# Substitutions in a minibinder against a DUF7344 domain-containing protein

The target is a DUF7344 domain-containing protein from Halobacteria.

Target sequence: MDLRRFLSSRIARKPPAIDLAPDDVYTVLSAERRRHVLLILDGNVAGKVPLRELARQVASRETDTERSAVSTDSIQPTYVSLYQSHLPVLDRHGAVEWDQELNLICEGNSVSGLANIIREIDDRTQHD

Starting binder sequence: MSPLERFEAKLQEIREQFPGLSPEQEERLKQYRRAFEFWLAEPDEDDDDDDDDAARLADKFVQNTIAEFRAEQAANR

Here is the predicted structure of the unmutated complex.
């Protein structure tokens, strides 16, 4: 973990910046799978996630199933939809950084702010 | 025939079904091939891939790609 990021989370508590126009924020946040991606990346200490693992964690959230118990039959449709639909949207708007040569999804500068919006909406609308 | 060679053949069938793909659409097909390669090469250590997993993934990619290209052709009319 970057020491600067660690210290920022403990010492300076400014609101996370979001470097997207409001209409792009609405687009990025409009799909549940994209919201799962942002939450997973925000919680990931390494800052990079292989796509197959990302698809497993998204499928885990969608089926309320422990990560290690998610079946390949659940992961495959998530993998396809992330690659063909959702990651292009997230990457095009700068919400994530998609290294397609390594098939790694990296948090972008706005992931923390977007994840904060998602959590704030959840807190204000319904507790689960 | 390897799973990757079968997938490449399916991608070529898509090219024949949709003549005149844009350079962007052609690049997406190349990217989908690489996504399939990554799946084959980097299985999660907690999973056992079986002989049919690759074929099922290939079919999902193909079906989604055809649906995408049909929608894109309709939007361009």
């Amino acid at each position: 973990m970057d020491l600067r990021r660690f210290l920022s989370s403990r010492i300076a508590r400014k609101p996370p910046a979001i470097d997207l126009a409001p209409d792009d924020v609405y687009t990025v946040l409009s799909a549940e799978r994209r919201r799962h991606v942002l939450l997973i990346l925000d919680g990931n200490v390494a800052g990079k996630v292989p796509l197959r693992e990302l698809a497993r964690q998204v499928a885990s959230r969608e089926t309320d199933t422990e990560r290690s118990a998610v079946s390949t039959d659940s992961i495959q449709p998530t993998y396809v939809s992330l690659y063909q639909s959702h990651l292009p949207v997230l990457d095009r708007h700068g919400a994530v950084e998609w290294d397609q040569e390594l098939n790694l999804i990296c948090e972008g500068n706005s992931v923390s702010g977007l994840a904060n919006i998602i959590r704030e909406i959840d807190d204000r609308t319904q507790h689960d | 025939m390897s799973p990757l060679e079968r997938f490449e053949a399916k991608l070529q069938e898509i090219r024949e079904q949709f003549p005149g793909l844009s350079p962007e659409q052609e690049e997406r097909l190349k990217q989908y091939r690489r996504a399939f390669e990554f799946w084959l090469a980097e299985p999660d250590e907690d999973d056992d891939d079986d002989d049919d997993d690759a074929a099922r993934l290939a079919d999902k990619f193909v079906q989604n790609t055809i649906a995408e290209f049909r929608a894109e052709q309709a939007a361009n009319r």

All structures and binding outcomes described here come from computational prediction, not from measurement.

## Leucine 57 to alanine

Changing leucine 57 to alanine, in the binder's third helix, ranks far worse than the starting design. The leucine rests against target Gln76, whereas the mutant cannot be placed reliably on the target. A lone methyl group probably leaves too much of that space empty.

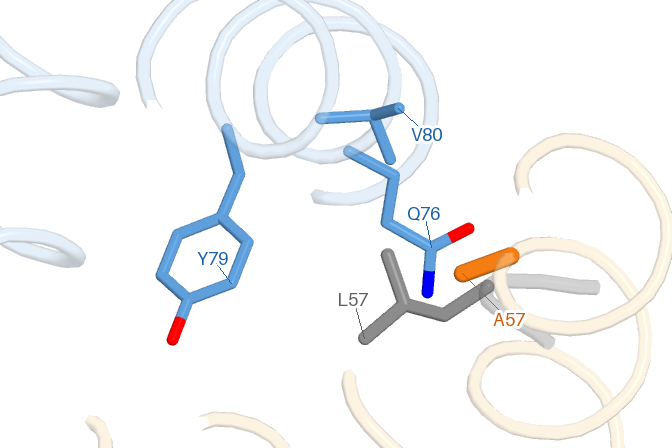
Leucine 57 to alanine, overlaid on the earlier design's pose near target Gln76, Tyr79 and Val80, with the old side chain gray, the new one orange and target residues blue. Only one of the repeated predictions is pictured each time, with dashes for its possible hydrogen bonds; the discussion ignores those that don't recur across predictions.

## Glutamine 31 to asparagine

Substituting glutamine 31 to asparagine, in the second helix, leaves predicted affinity about the same. The shorter amide keeps both the backbone hydrogen bond and the packing with target Tyr83. Elsewhere, binder Arg34 gains a salt bridge to target Glu101, while binder Asp47 loses its bridge to target Arg52. The starting design remains the current lead.

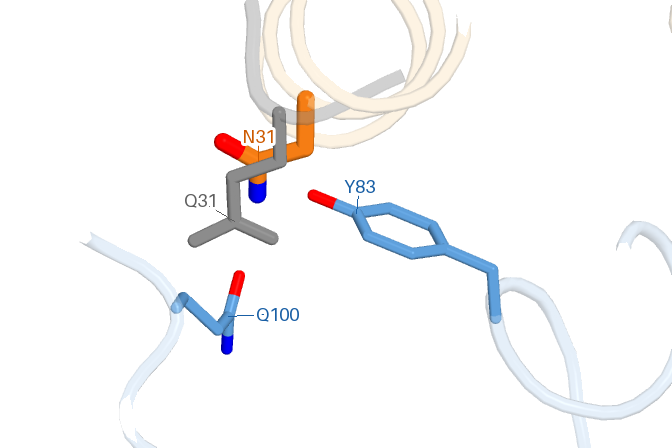
Glutamine 31 to asparagine, with target Tyr83 and Gln100.

## Phenylalanine 38 to leucine, asparagine 64 to arginine

The mutant combining phenylalanine 38 to leucine with asparagine 64 to arginine scores below the current lead. From the second helix, Phe38 covers target loop residues Glu101 and Leu102 and strand residue Asn103; leucine reaches only Asn103. In the third helix, Arg64 keeps the asparagine's contacts and adds a hydrogen bond to target Ser85, but binder Thr65 loses its bond to target Gln84. Either substitution could be responsible.

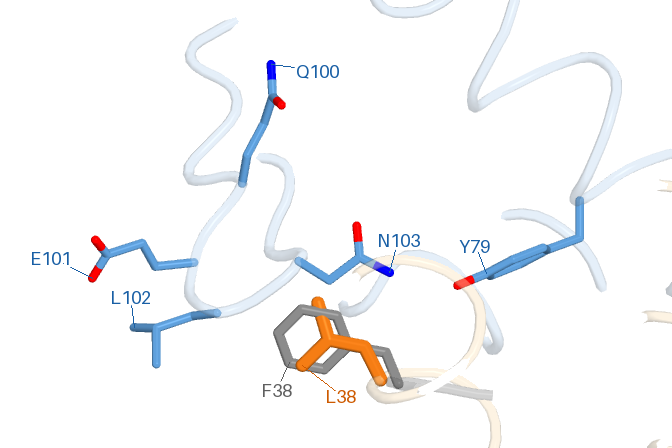
Phenylalanine 38 to leucine, with target Tyr79, Gln100, Glu101, Leu102 and Asn103.

## Phenylalanine 38 to leucine, arginine 56 to glutamine

Predicted affinity is lower when phenylalanine 38 to leucine accompanies arginine 56 to glutamine. Leucine again touches only target Asn103. The neutral glutamine, in the third helix, cannot replace the arginine's salt bridge to target Asp73, and binder Lys60 loses its hydrogen bond to target Gln76. The shared leucine is a plausible cause in both double mutants, although it is never tested alone.

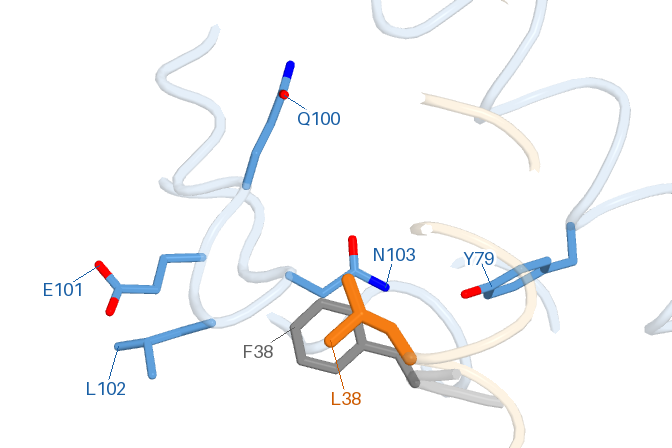
Phenylalanine 38 to leucine, near target Tyr79 and Gln100 through Asn103.

## Phenylalanine 61 to histidine

With phenylalanine 61 to histidine, the binder ranks far lower. Phe61 projects from the third helix onto target Tyr79, Val80 and Gln84, and without it no dependable complex is predicted. Histidine is also aromatic, but its smaller, more polar ring is probably a poor match for this largely hydrophobic patch.

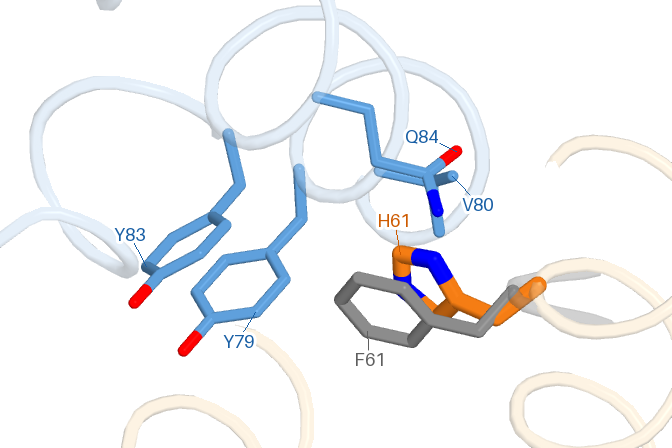
Phenylalanine 61 to histidine, overlaid on the earlier design's pose beside target Tyr79, Val80, Tyr83 and Gln84.

## Phenylalanine 38 to tyrosine, leucine 57 to serine

Together, phenylalanine 38 to tyrosine and leucine 57 to serine are predicted to be very harmful. The binding arrangement becomes too uncertain to assign contacts. Serine, like alanine, removes most of the side chain that lies against target Gln76, which could suffice to explain the result. The effect of the tyrosine's added hydroxyl remains unknown.

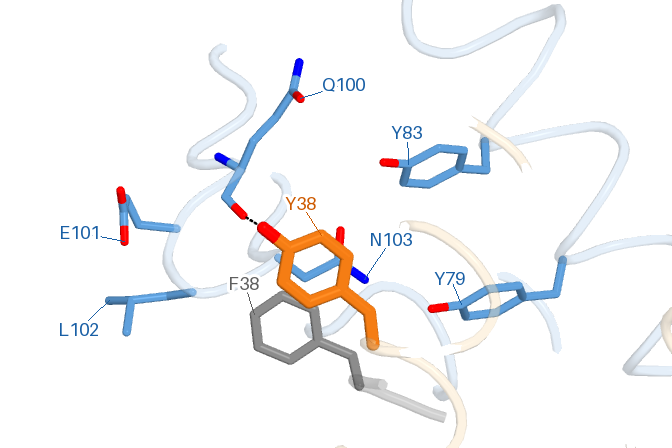
Phenylalanine 38 to tyrosine, with target Tyr79, Tyr83 and Gln100 through Asn103.

## Alanine 35 to serine

The substitution of alanine 35 to serine scores far below the current lead and yields no trustworthy placement. Ala35, in the second helix, sits against target Tyr83 and shares a backbone hydrogen bond with target Tyr79. The helix seems to approach these rings too closely to accommodate an extra hydroxyl.

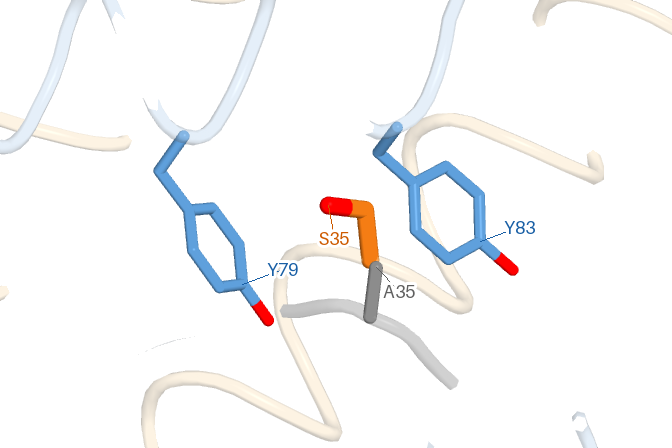
Alanine 35 to serine, with target Tyr79 and Tyr83.

## Phenylalanine 38 to arginine

Predicted affinity is much lower for phenylalanine 38 to arginine. Although acidic target Glu101 is nearby, the mutant finds no convincing way to sit on the target. A flexible, charged chain apparently cannot stand in for a flat hydrophobic ring over target Leu102 and its neighbours.

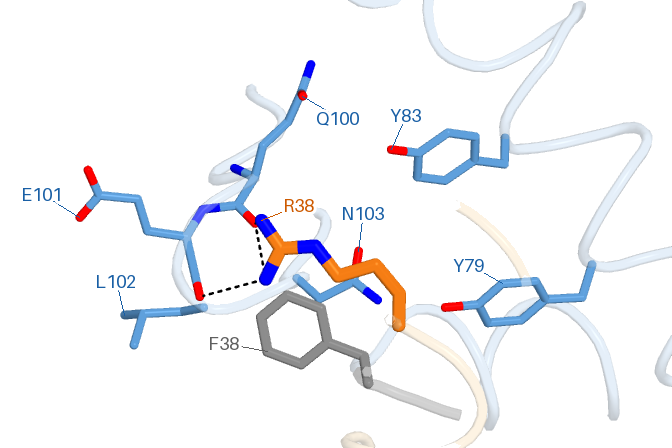
Phenylalanine 38 to arginine, with target Tyr79, Tyr83 and Gln100 through Asn103.

## Proline 43 to alanine, aspartate 48 to glutamate

The mutant carrying proline 43 to alanine and aspartate 48 to glutamate ranks better and becomes the current lead. Both positions lie in the acidic loop between the second and third helices, and neither original residue holds a lasting contact with the target. Ala43 now grazes target Arg52, and Glu48 grazes target Thr72. Binder Asp53 also settles against Thr72, while binder Asn64 leaves target Val80. These small shifts do not clearly explain the gain, though removing proline may let the loop adjust.

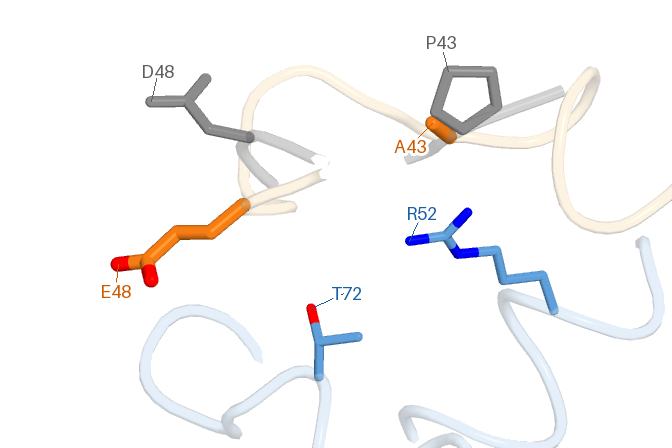
Proline 43 to alanine and aspartate 48 to glutamate, with target Arg52 and Thr72.

## Leucine 57 to tyrosine

Leucine 57 to tyrosine ranks far worse than the current lead. The leucine's contact with target Gln76 gives way to a complex that cannot be modelled with confidence. Since a larger side chain fares badly, as smaller ones do, the site seems to require a close match in size and shape.

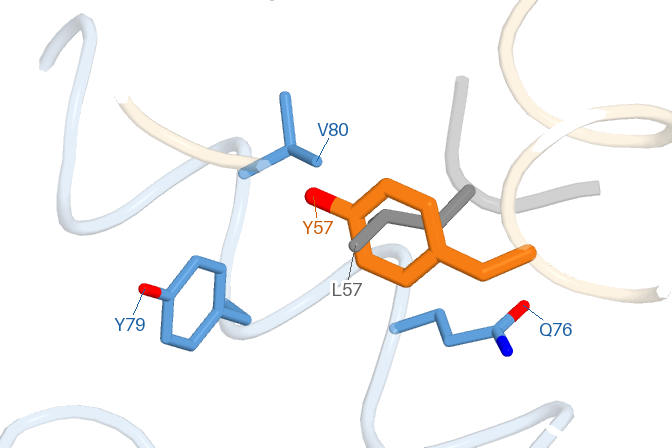
Leucine 57 to tyrosine, with target Gln76, Tyr79 and Val80.

## Phenylalanine 61 to leucine

For phenylalanine 61 to leucine, predicted affinity falls sharply. Leucine retains target Val80 but misses Tyr79 and Gln84, and binder Tyr32 comes away from target Tyr83. New polar contacts form elsewhere, while binder Asp44 and Asp46 lose salt bridges to target Arg67. Taken with histidine, this suggests that the patch needs a ring both broad and nonpolar.

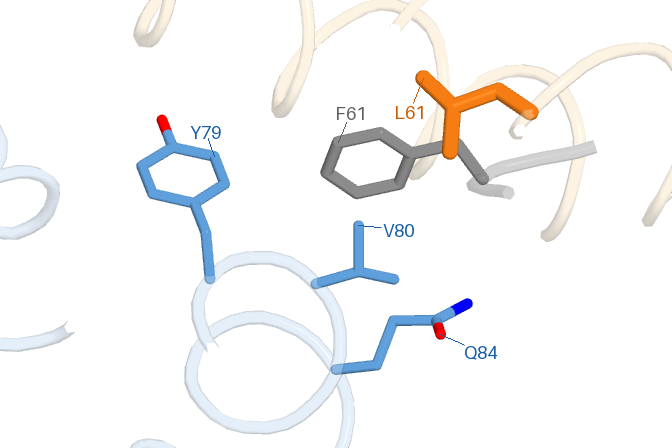
Phenylalanine 61 to leucine, with target Tyr79, Val80 and Gln84.

## Aspartate 53 to serine

Aspartate 53 to serine, in the third helix, is predicted to be helpful, and this mutant takes over as the current lead. The aspartate touches target Thr72 but places its negative charge close to target Asp73. Serine keeps the backbone hydrogen bond with target Gln76 and adds a side-chain bond to it. Relief of repulsion and the new bond probably both contribute.

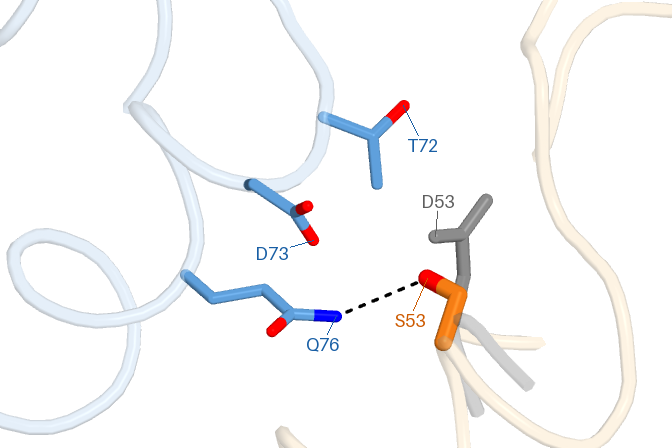
Aspartate 53 to serine, with target Thr72, Asp73 and Gln76.

## Aspartate 49 to glutamate, arginine 56 to lysine, phenylalanine 61 to tryptophan

Combining aspartate 49 to glutamate, arginine 56 to lysine and phenylalanine 61 to tryptophan gives a mutant that scores far below the current lead. Binder Glu49 and Lys56 preserve the salt bridges to target Arg52 and Asp73, respectively. Trp61 keeps the phenylalanine's partners and adds target Tyr83, while binder Lys60 stops resting on target Gln76. The contacts do not explain so large a drop. The bulkier ring may strain the fit, but its effect is not isolated.

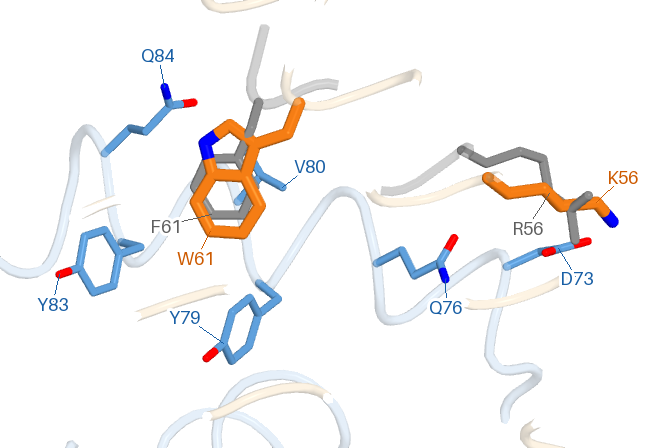
Phenylalanine 61 to tryptophan and arginine 56 to lysine, with target Asp73, Gln76, Tyr79, Val80, Tyr83 and Gln84.

## Tryptophan 39 to tyrosine

Tryptophan 39 to tyrosine, in the second helix, is predicted to be harmless, with no clear gain. The smaller ring gives up target Thr72 and Ile75 but stays against Arg52, Gln76 and Tyr79. Added hydrogen bonds to target Arg52 and the backbone of Tyr79 may offset the lost surface. The current lead is unchanged.

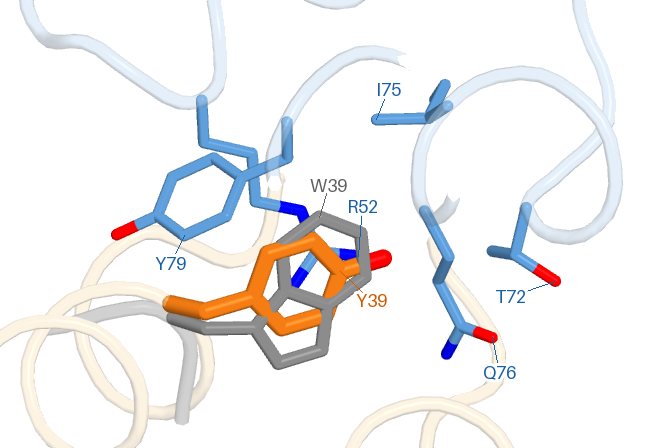
Tryptophan 39 to tyrosine, with target Arg52, Thr72, Ile75, Gln76 and Tyr79.

## Glutamine 31 to serine

The glutamine 31 to serine mutant ranks level with the current lead and is not carried forward. Serine keeps the packing and backbone hydrogen bond with target Tyr83 and adds a side-chain bond. As with asparagine, the length of this polar side chain appears to matter little.

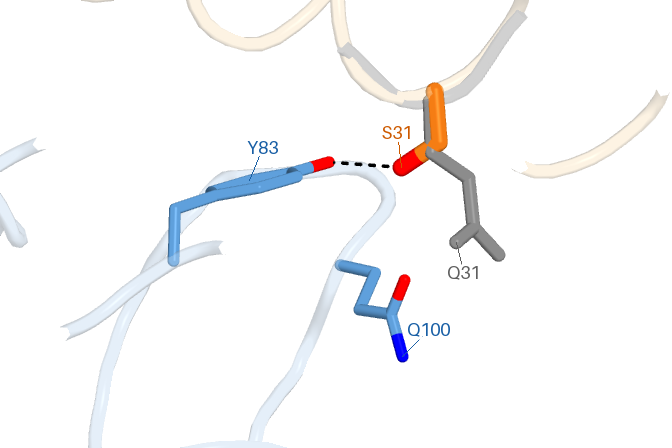
Glutamine 31 to serine, with target Tyr83 and Gln100.

## Alanine 35 to glycine, tryptophan 39 to tyrosine, asparagine 64 to glycine

With alanine 35 to glycine, tryptophan 39 to tyrosine and asparagine 64 to glycine, the binder ranks higher and becomes the current lead. Gly35 trades the methyl group's contact with target Tyr83 for a backbone hydrogen bond to it, keeping the bond to Tyr79. Tyr39 again lies against target Arg52, Gln76 and Tyr79. Gly64 gives up the asparagine's contact with target Val80 and its hydrogen bond to Gln84.

Binder Lys60 now reaches target Val80, and binder Phe61 gains target Tyr83 and a backbone hydrogen bond with Gln84, although binder Phe38 leaves target Glu101. Smaller side chains may let both helices sit closer. Tyrosine alone is neutral, which points toward the glycines or the combination.

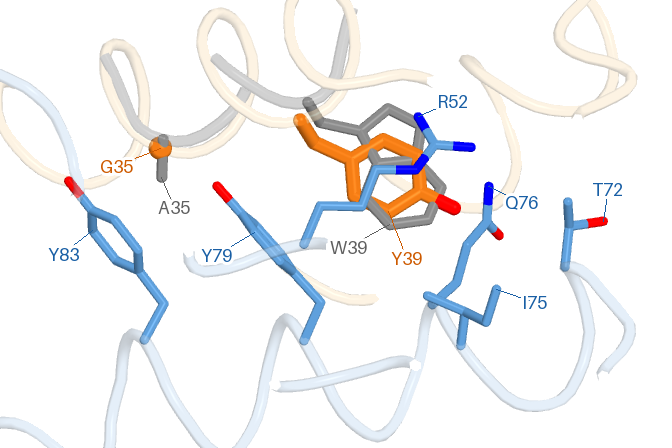
Tryptophan 39 to tyrosine and alanine 35 to glycine, with target Arg52, Thr72, Ile75, Gln76, Tyr79 and Tyr83.

## Aspartate 49 to threonine, serine 53 to lysine, glutamate 68 to threonine

Predicted affinity is far lower with aspartate 49 to threonine, serine 53 to lysine and glutamate 68 to threonine. Thr49 forfeits the loop's salt bridge from this position to target Arg52. Lys53 touches target Thr72 but loses the serine's side-chain bond to Gln76, and forms no salt bridge with Asp73. Thr68, in the third helix, drops a glancing contact with target Gln84. Binder Tyr39, Glu42 and Asp44 also lose polar contacts, so no single substitution can be blamed.

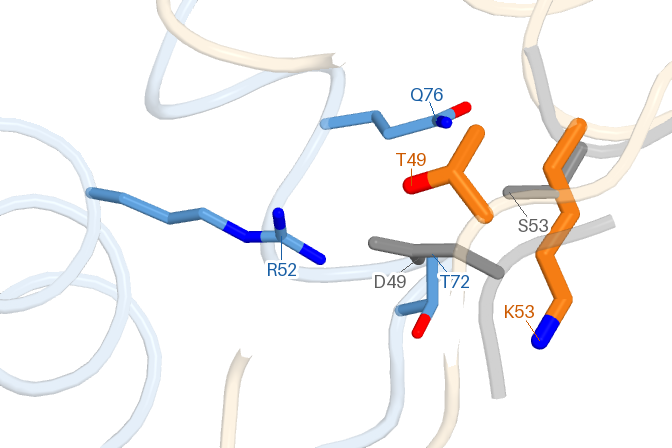
Serine 53 to lysine and aspartate 49 to threonine, with target Arg52, Thr72 and Gln76.

## The best design and what the target wants

The best design carries Gly35, Tyr39, Ala43, Glu48, Ser53 and Gly64. It ranks far better than the starting design, and its interface is predicted with confidence.

Final binder sequence: MSPLERFEAKLQEIREQFPGLSPEQEERLKQYRRGFEFYLAEADEDDEDDDDSAARLADKFVQGTIAEFRAEQAANR

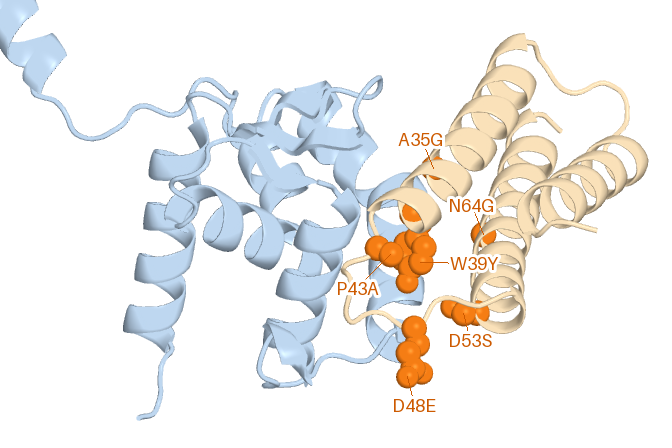
The whole final complex, with the target pale blue, the binder pale orange and side chains that differ from the start as orange spheres.

The predictions favor a closely fitted core against the target helix bearing Gln76, Tyr79, Val80, Tyr83 and Gln84. On the binder, this means leucine at 57, phenylalanine at 61, tyrosine or tryptophan at 39, and glycine or alanine at 35. Phenylalanine is also preferred at binder position 38, over target Leu102 and Asn103, whereas position 31 accepts several polar residues.

Around this core, the favored design matches the target's charges. Binder Asp44, Asp47 and Asp49 engage the patch formed by target Arg52, Arg56 and Arg67, while binder Arg56 pairs with target Asp73. At binder position 53, a small neutral residue that bonds to target Gln76 is favored over aspartate.

The predictions argue against resizing binder Leu57, replacing Phe61 with a smaller or more polar residue, or placing serine at 35 or arginine at 38. In these models, added contacts alone do not assure a better design, and fit in the core appears to count for more.